Interviewer: A helical glutamate on the target, L-dopachrome isomerase from Desulfovibrionales, meets both chains of an antibody Fv.

The target: MPCLELTTNVRVQDKNTLMRSLSACVCTELCKAETYMMVMVKDEMPMLFGGNDEPVAHMSLRALGLKDDLIRKLAGALTEMMHTELGIESQRVYIAFTDVDPGMWAWDGRTFA

The starting antibody: VH: DVQLQESGPSLVKPSQTLSLTCSVTGDASTYGPSSWIRKFPGNRLEYMGFVSYKGRTKYNPSLKSRISITRDTSKNQYYLDLNSVTTEDTATYYCANGSFYYWGQGTLVTVSA VL: DIVLTQSPATLSVTPGNSVSLSCRASQSVSFILHWYQQKSHESPRLLIKYIKVLFSGIPSRFSGSGSGTDFTLSINSVETEDFGMYFCQQHVGKILTFGGGTKLEIK

A model of the two together, with the target as the first chain:
């Protein structure tokens, strides 16, 4: 049930390729099928980091069963993708990870509890 | 869209410095890091390195003592300098963006006495 | 450095038939494996990112598969425009590397 949100001030030229690439990254690292993977991208957003508007990204990943080793792998992989795909320096990428309680995550009108 | 064009001499003598320019047109604010790649006779591709929008570089270790990649953001130009060339540096040289979505047309540089 | 070994070096095919091109990595590249096409006198063209993600504008007859160290580019019903060089590329290691290429030619 992973949900990844990306917000950046960079213009994303090919959003479909980027979203599919992000989905592949997260699902590969979590060892999960893409069946319930959601990816959202907001580009060209007004953003400030360290007092300037140079390229920057913020990501939020919500998922069930996030453990410390998975979080470290995802942090590395997603940060590298921001540099490779969008040219964003690693020091200008924040990622918020949320291990969601099954009772607090719903799909098809039901929680996962 | 972004367009890239390599320019520079087509013939360089051994021991001299090979200097090439990559000119970027279009929406340069979304271009990101600039990379240099070369293709040798026999179709082998070699990644040479990149320069980021902040001027940070990373070079192929095989070239580290001889290579310099720089940029001029006011001209939207990226530069490759390869020192102390030999005939083994004869190749077609390409510039490309960090995601490799955009490539220049390539320029053949021959190193001979 | 991670070495990418492509096989075969040359593959002859009659248009309309299907082919598979192999790329083997000297160590795991996880999912960070990309495919490029280069026709004579042209620049490389991105085909597939991250093993299986088709780049915009690439025909659906191209597909990618594999994991870890063994990867395949498949072309279903090869067309005359598909002849040329094919390269795999990884970016897991310290420096980005390309495979040696497979030449796809008319039989």
């Amino acid at each position: 049930m992973p949900c990844l949100e990306l917000t950046t001030n960079v213009r994303v030229q090919d959003k479909n390729t980027l979203m599919r690439s992000l989905s592949a990254c997260v699902c590969t690292e979590l060892c999960k099928a893409e069946t319930y993977m959601m990816v959202m991208v907001k580009d060209e957003m007004p953003m400030l980091f360290g007092g300037n508007d140079e390229p920057v990204a913020h990501m939020s990943l919500r998922a069930l069963g996030l453990k410390d080793d998975l979080i470290r792998k995802l942090a590395g992989a997603l940060t590298e993708m921001m540099h490779t795909e969008l040219g964003i320096e690693s020091q200008r990428v924040y990622i918020a990870f949320t291990d969601v309680d099954p009772g607090m995550w719903a799909w098809d009108g039901r929680t996962f509890a | 869209d972004v367009q890239l064009q390599e320019s520079g001499p087509s013939l360089v003598k051994p021991s001299q410095t090979l200097s090439l320019t990559c000119s970027v047109t279009g929406d340069a604010s979304t271009y990101g890091p600039s990379s240099w790649i070369r293709k040798f006779p026999g179709n082998r591709l070699e990644y040479m390195g990149f320069v980021s929008y902040k001027g940070r570089t990373k070079y192929n270790p095989s070239l580290k003592s001889r290579i310099s990649i720089t940029r001029d953001t006011s001209k939207n130009q990226y530069y490759l300098d390869l020192n102390s060339v030999t005939t083994e540096d004869t190749a077609t040289y390409y510039c490309a963006n960090g995601s490799f979505y955009y490539w220049g047309q390539g320029t053949l540089v021959t190193v001979s006495a | 450095d991670i070495v990418l070994t492509q096989s075969p070096a040359t593959l002859s095919v009659t248009p309309g038939n299907s082919v598979s091109l192999s790329c083997r990595a000297s160590q795991s590249v996880s999912f960070i494996l990309h495919w490029y096409q280069q026709k004579s006198h042209e620049s490389p063209r991105l085909l597939i990112k991250y093993i299986k993600v088709l780049f915009s504008g690439i025909p659906s007859r191209f597909s990618g598969s594999g994991s870890g160290t063994d990867f395949t580019l498949s072309i279903n019903s090869v067309e005359t425009e598909d002849f040329g060089m094919y390269f795999c590329q990884q970016h897991v290691g310290k420096i980005l590397t390309f495979g040696g290429g497979t030449k796809l030619e008319i039989k």

How should we read the mutants?

Designer: Every structure and binding outcome is computed, not measured. HC and LC mark the antibody's heavy and light chains, each numbered sequentially. Unmarked residues, like that glutamate, Glu85, are the target's.

Interviewer: HC Gly98 grazes Thr84, HC Tyr102 grazes Gln13, and LC Ser56 hydrogen-bonds to Asp14. True or false: HC Gly98→Lys + HC Tyr102→Leu + LC Ser56→Val would cost binding.

Designer: True, predicted binding falls. The lysine pairs with Glu80, but the leucine makes no lasting contact and valine's side chain cannot hydrogen-bond, perhaps outweighing that gain.

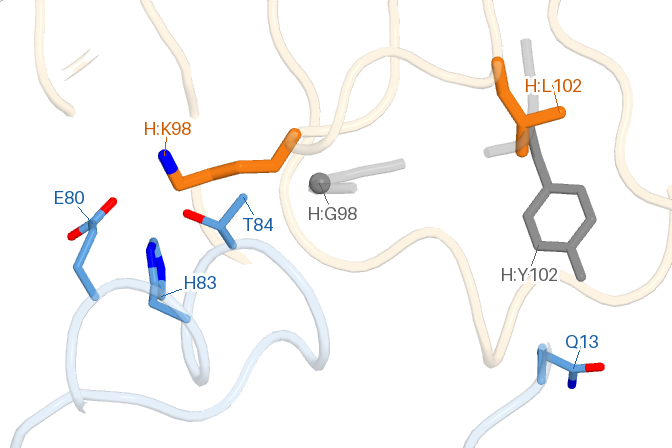
HC Gly98→Lys + HC Tyr102→Leu near Glu80 and Thr84, with old side chains gray, new ones orange and target residues blue. In every panel, a dashed line is a polar contact in that particular model; the text follows the consensus of the predictions, so the two can differ.

Interviewer: HC Tyr53 rests against Glu54 and Pro55; LC Phe55 brushes Asp14 and Thr17. Briefly: HC Tyr53→Ser + LC Phe55→Leu + LC Ser56→Asn and binding?

Designer: Predicted to impair it. The asparagine keeps the Asp14 bond and the leucine meets Thr17, so I suspect the lost tyrosine packing.

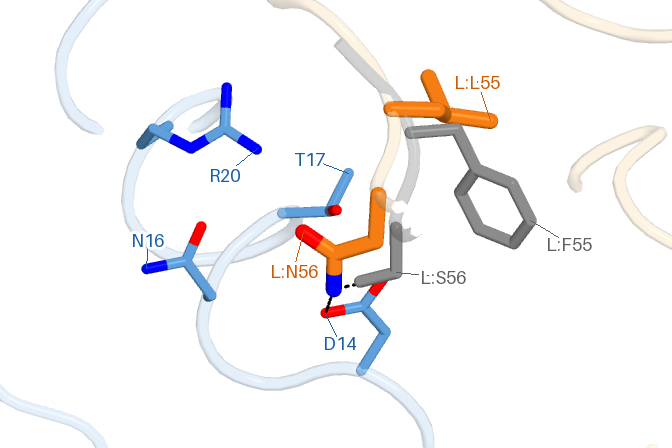
LC Ser56→Asn + LC Phe55→Leu beside Asp14 and Thr17.

Interviewer: HC Phe50 contacts His83, HC Ser99 contacts Glu85, and LC Phe31 covers Cys25 and Thr28. Is HC Phe50→Trp + HC Ser99→Gln + LC Phe31→Glu expected to keep, gain or lose binding?

Designer: Likely to lose much of it. No reliable pose emerges, so contacts cannot explain why.

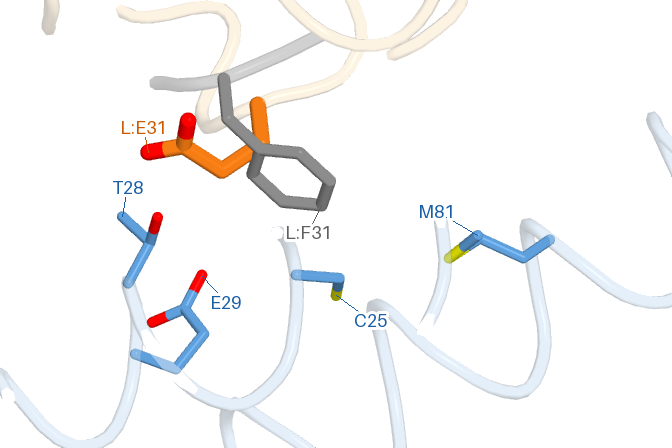
LC Phe31→Glu with Cys25, Thr28 and Glu29.

Interviewer: HC Gly32, LC Ile51 and LC Gly93 make no lasting contact. Does HC Gly32→Leu + LC Ile51→Ala + LC Gly93→Ser retain, exceed or fall short of the starting binding?

Designer: It exceeds it in the prediction and becomes the incumbent, the design to beat and build on. The leucine settles against Glu85 and Leu86, plausibly filling empty space, and HC Tyr101 gains a bond to Glu85. Neither LC mutation adds contact, though none is tested alone.

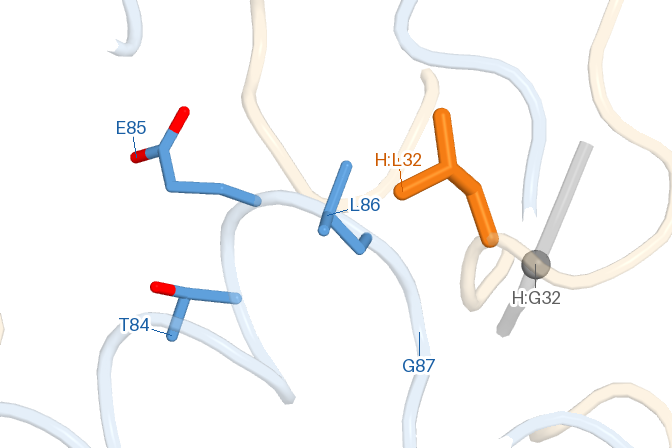
HC Gly32→Leu beside Glu85 and Leu86.

Interviewer: HC Ser29 skims Gln13, HC Ser52 skims Glu89, and LC Phe55 now leans on Thr17. Is binding lost with HC Ser29→Asn + HC Ser52→Asn + LC Phe55→Val?

Designer: No, predicted binding is preserved, and the incumbent stays. HC Asn52 bonds to Glu89, perhaps offset by looser Thr17 contact and loss of the HC Tyr101 bond.

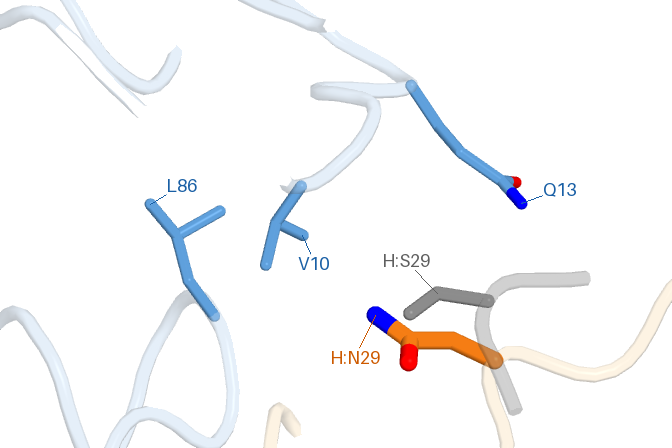
HC Ser29→Asn near Val10, Gln13 and Leu86.

Interviewer: HC Tyr31 touches Pro55, HC Pro33 grazes His83 and Gly87, and LC Ser56 bonds to Asp14 and Thr17. Would HC Tyr31→His + HC Pro33→Ser + LC Ser56→Gly loosen the grip?

Designer: No, the modelled grip stays about the same, so nothing carries forward. Both HC positions lose contact, but neighbors gain some, and the glycine makes those bonds through its backbone.

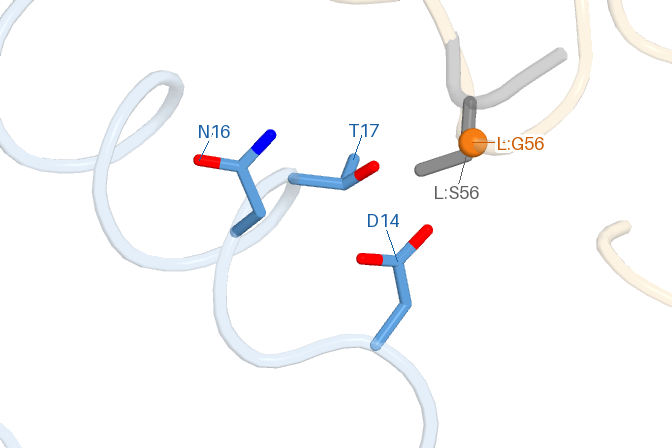
LC Ser56→Gly beside Asp14 and Thr17.

Interviewer: HC Ala28 and HC Ser29 brush Gln13; HC Gly98 brushes Thr84. True or false: HC Ala28→Trp + HC Ser29→Trp + HC Gly98→Asp would cost binding.

Designer: True, heavily, in the prediction. With no trustworthy pose, crowding by adjacent tryptophans is only a guess.

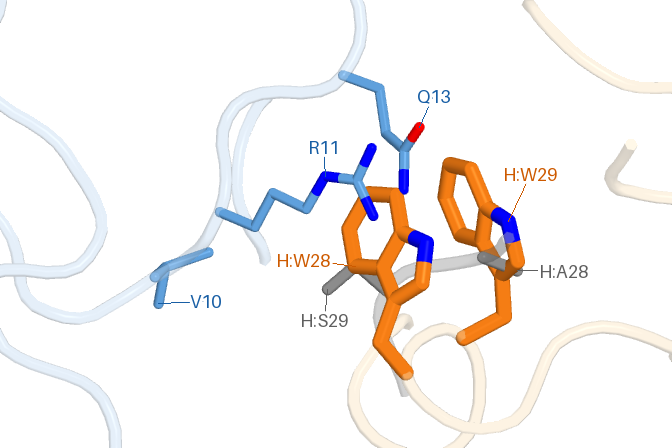
HC Ala28→Trp + HC Ser29→Trp overlaid on the incumbent's pose near Arg11 and Gln13.

Interviewer: HC Thr30 has no stable contact in the incumbent, and the two serines still skim Gln13 and Glu89. Briefly: HC Ser29→Asn + HC Thr30→Lys + HC Ser52→Asn?

Designer: Predicted to improve binding, giving a new incumbent. HC Asn29 bonds to Leu86's backbone and HC Asn52 to Glu89. Those asparagines brought no gain earlier, so either keeping LC Phe55 or adding the lysine seems to matter, although the lysine holds no contact.

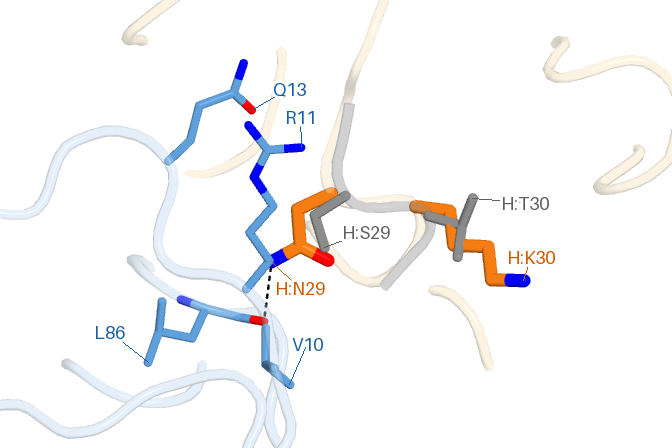
HC Ser29→Asn + HC Thr30→Lys near Arg11 and Leu86.

Interviewer: HC Asn29 holds Leu86, HC Leu32 lies against Glu85 and Leu86, and LC Val53 against Arg20. What is expected of HC Asn29→Met + HC Leu32→Ser + LC Val53→Asp?

Designer: A large loss of binding, with no dependable pose. Removing both a hydrogen-bonding amide and nonpolar bulk beside Leu86 may be responsible.

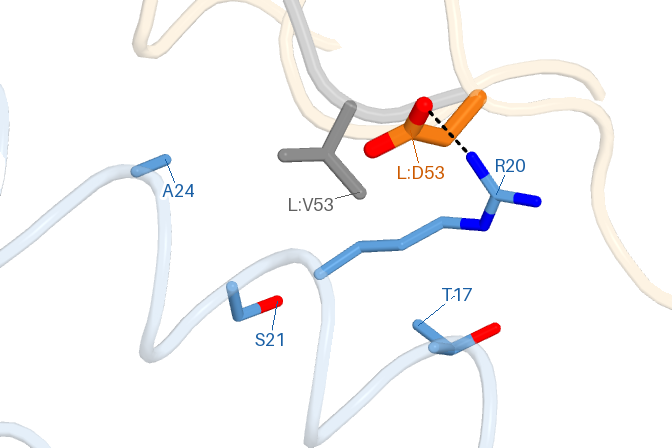
LC Val53→Asp near Arg20 and Ala24.

Interviewer: HC Ala28 grazes Gln13; HC Ser99 and HC Tyr101 bond to Glu85. Does HC Ala28→Val + HC Ser99→Gly + HC Tyr101→Arg match the incumbent?

Designer: It roughly retains predicted binding, without replacing the incumbent. Both Glu85 bonds go, as does some His83 and Glu89 contact, but the arginine's salt bridge to Asp14 may compensate.

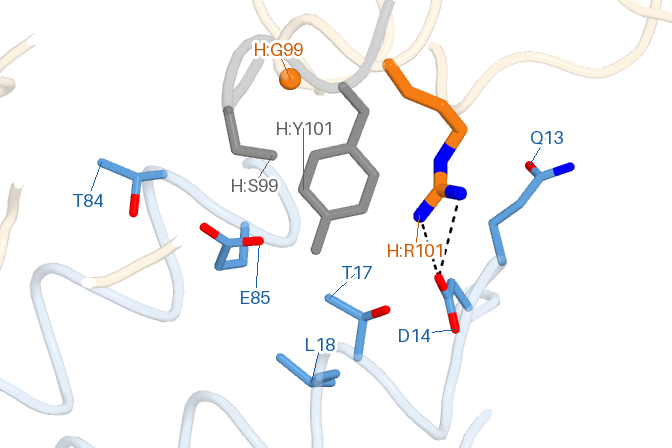
HC Tyr101→Arg + HC Ser99→Gly near Asp14 and Glu85.

Interviewer: HC Phe50 meets His83, HC Ser99 holds Glu85, and LC Phe31 spans Cys25, Thr28 and Glu29. Is binding lost with HC Phe50→Thr + HC Ser99→Arg + LC Phe31→Met?

Designer: Yes, predicted binding declines steeply. The threonine misses His83, the arginine touches Glu85 without a salt bridge, and the methionine trades Glu29 for Ala24. Losing both rings probably hurts.

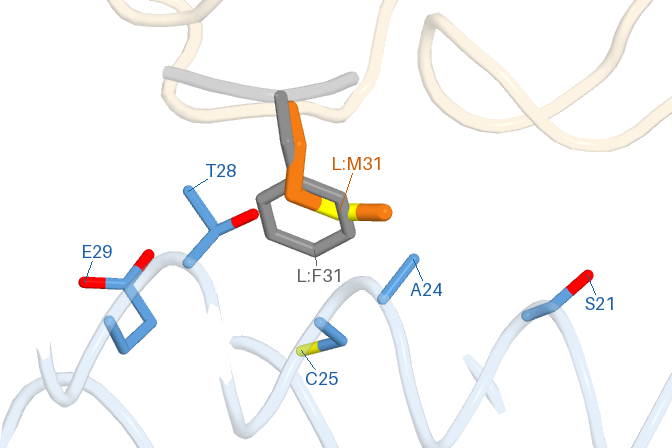
LC Phe31→Met beside Ala24, Cys25 and Thr28.

Interviewer: HC Tyr101 bonds to Glu85; HC Phe100 and LC Leu96 lack steady contacts. Would HC Phe100→Leu + HC Tyr101→Gln + LC Leu96→Trp loosen the grip?

Designer: No, the modelled grip tightens, making this the incumbent. Neither new HC residue engages the target, but the tryptophan reaches Thr84 and LC Phe31 adds Met81. That packing may outweigh the lost bond.

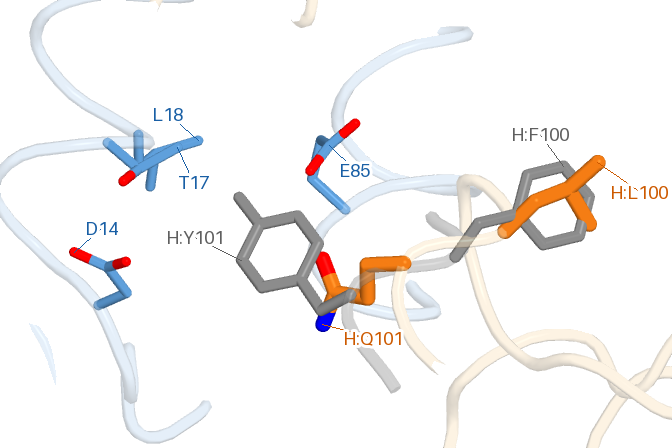
HC Tyr101→Gln + HC Phe100→Leu near Asp14 and Glu85.

Interviewer: HC Pro33 contacts His83, HC Tyr53 contacts Pro55 and Glu89, and LC Phe31 now extends to Ala77 and Met81. True or false: HC Pro33→Val + HC Tyr53→Thr + LC Phe31→Leu would cost binding.

Designer: True, the predicted loss is large. The valine and threonine make only glancing contact, and the leucine reaches just Ala24 and Thr28, apparently too small to bridge the helices.

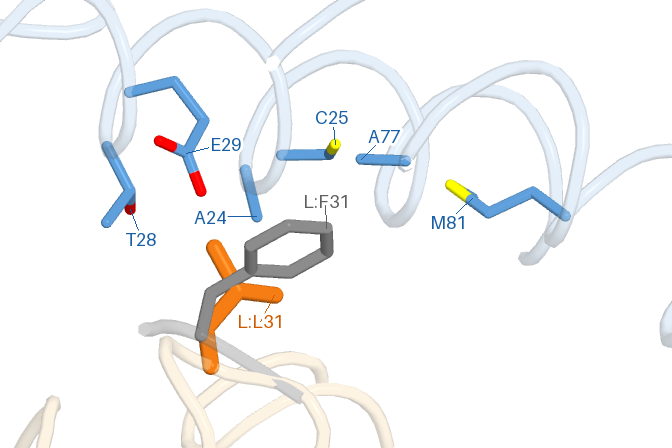
LC Phe31→Leu with Ala24, Thr28, Ala77 and Met81.

Interviewer: HC Asp27 pairs with Arg11, HC Asn52 bonds to His83 and Glu89, and LC Phe31 bridges those helices. Briefly: HC Asp27→Glu + HC Asn52→His + LC Phe31→Leu?

Designer: Predicted to impair binding severely. The glutamate loses Arg11 despite keeping the charge, the histidine makes neither hydrogen bond, and the leucine again misses Ala77 and Met81. Shape seems to matter alongside chemistry.

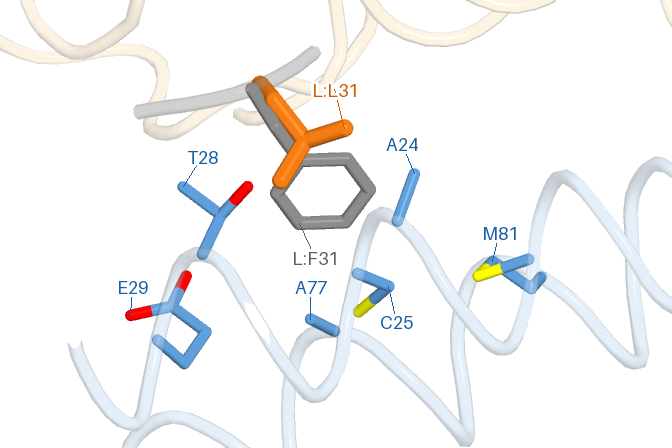
LC Phe31→Leu near Cys25, Thr28 and Met81.

Interviewer: HC Tyr31 covers Pro55 and Gly87, LC Lys49 pairs with Glu85, and LC Trp96 touches Thr84. Should HC Tyr31→Leu + LC Lys49→His + LC Trp96→Gln keep, gain or lose binding?

Designer: It is likely to lose binding. The leucine keeps its predecessor's contacts and adds Val10, which points toward the vanished Glu85 salt bridge and Thr84 packing.

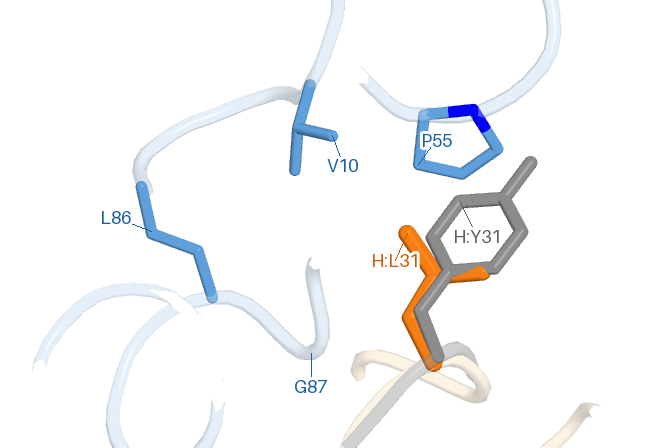
HC Tyr31→Leu among Val10, Pro55 and Gly87.

Interviewer: HC Tyr53 lies on Pro55 and Glu89, HC Arg56 pairs with Glu89, and LC Phe31 bridges the helices. Does HC Tyr53→Lys + HC Arg56→Tyr + LC Phe31→Arg retain, exceed or fall short of the incumbent's binding?

Designer: It falls far short in the prediction. The lysine pairs with Glu54, but the Glu89 bridge disappears and the arginine holds only Thr28, presumably ill suited to that largely nonpolar patch.

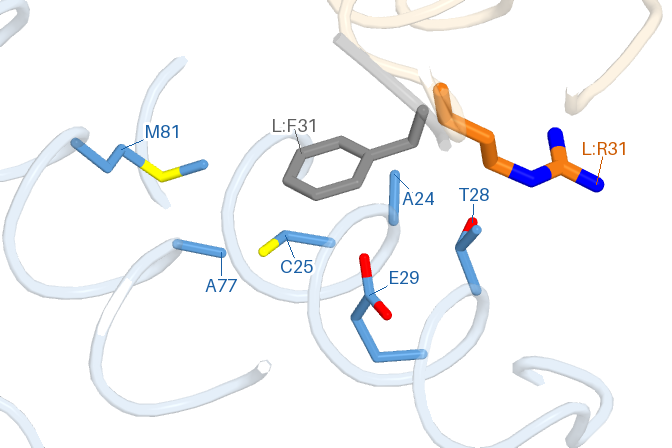
LC Phe31→Arg near Thr28, Ala77 and Met81.

Interviewer: Which design comes out best, and what does this target want?

Designer: The incumbent, predicted to bind far better than the start. It carries HC Ser29→Asn + HC Thr30→Lys + HC Gly32→Leu + HC Ser52→Asn + HC Phe100→Leu + HC Tyr101→Gln + LC Ile51→Ala + LC Gly93→Ser + LC Leu96→Trp.

Its sequence: VH: DVQLQESGPSLVKPSQTLSLTCSVTGDANKYLPSSWIRKFPGNRLEYMGFVNYKGRTKYNPSLKSRISITRDTSKNQYYLDLNSVTTEDTATYYCANGSLQYWGQGTLVTVSA VL: DIVLTQSPATLSVTPGNSVSLSCRASQSVSFILHWYQQKSHESPRLLIKYAKVLFSGIPSRFSGSGSGTDFTLSINSVETEDFGMYFCQQHVSKIWTFGGGTKLEIK

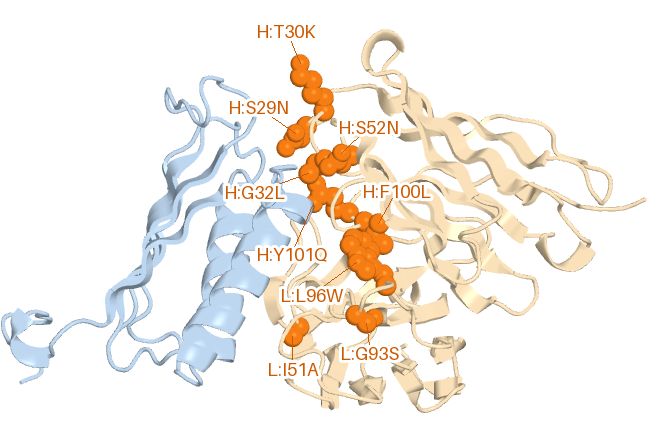
The final complex, target pale blue and binder pale orange, with changed side chains as orange spheres.

Designer: The predictions favor broad packing surrounded by matched charges. Keep LC Phe31 across Cys25, Thr28, Ala77 and Met81; every mutant replacing it fares far worse, though always alongside other mutations. They also favor rings at HC Phe50, HC Tyr53, LC Tyr50 and LC Trp96, and nonpolar HC Leu32 against Leu86.

For polar partners, they favor LC Lys49 at Glu85, HC Arg56 at Glu89 and the short HC Asp27 at Arg11, with HC Asn29 and HC Asn52 supplying hydrogen bonds. HC Tyr101 and the LC Ser56 side chain look dispensable. Avoid enlarging HC Ser99, crowding HC positions 28 and 29, or trading aromatic packing for a new charge.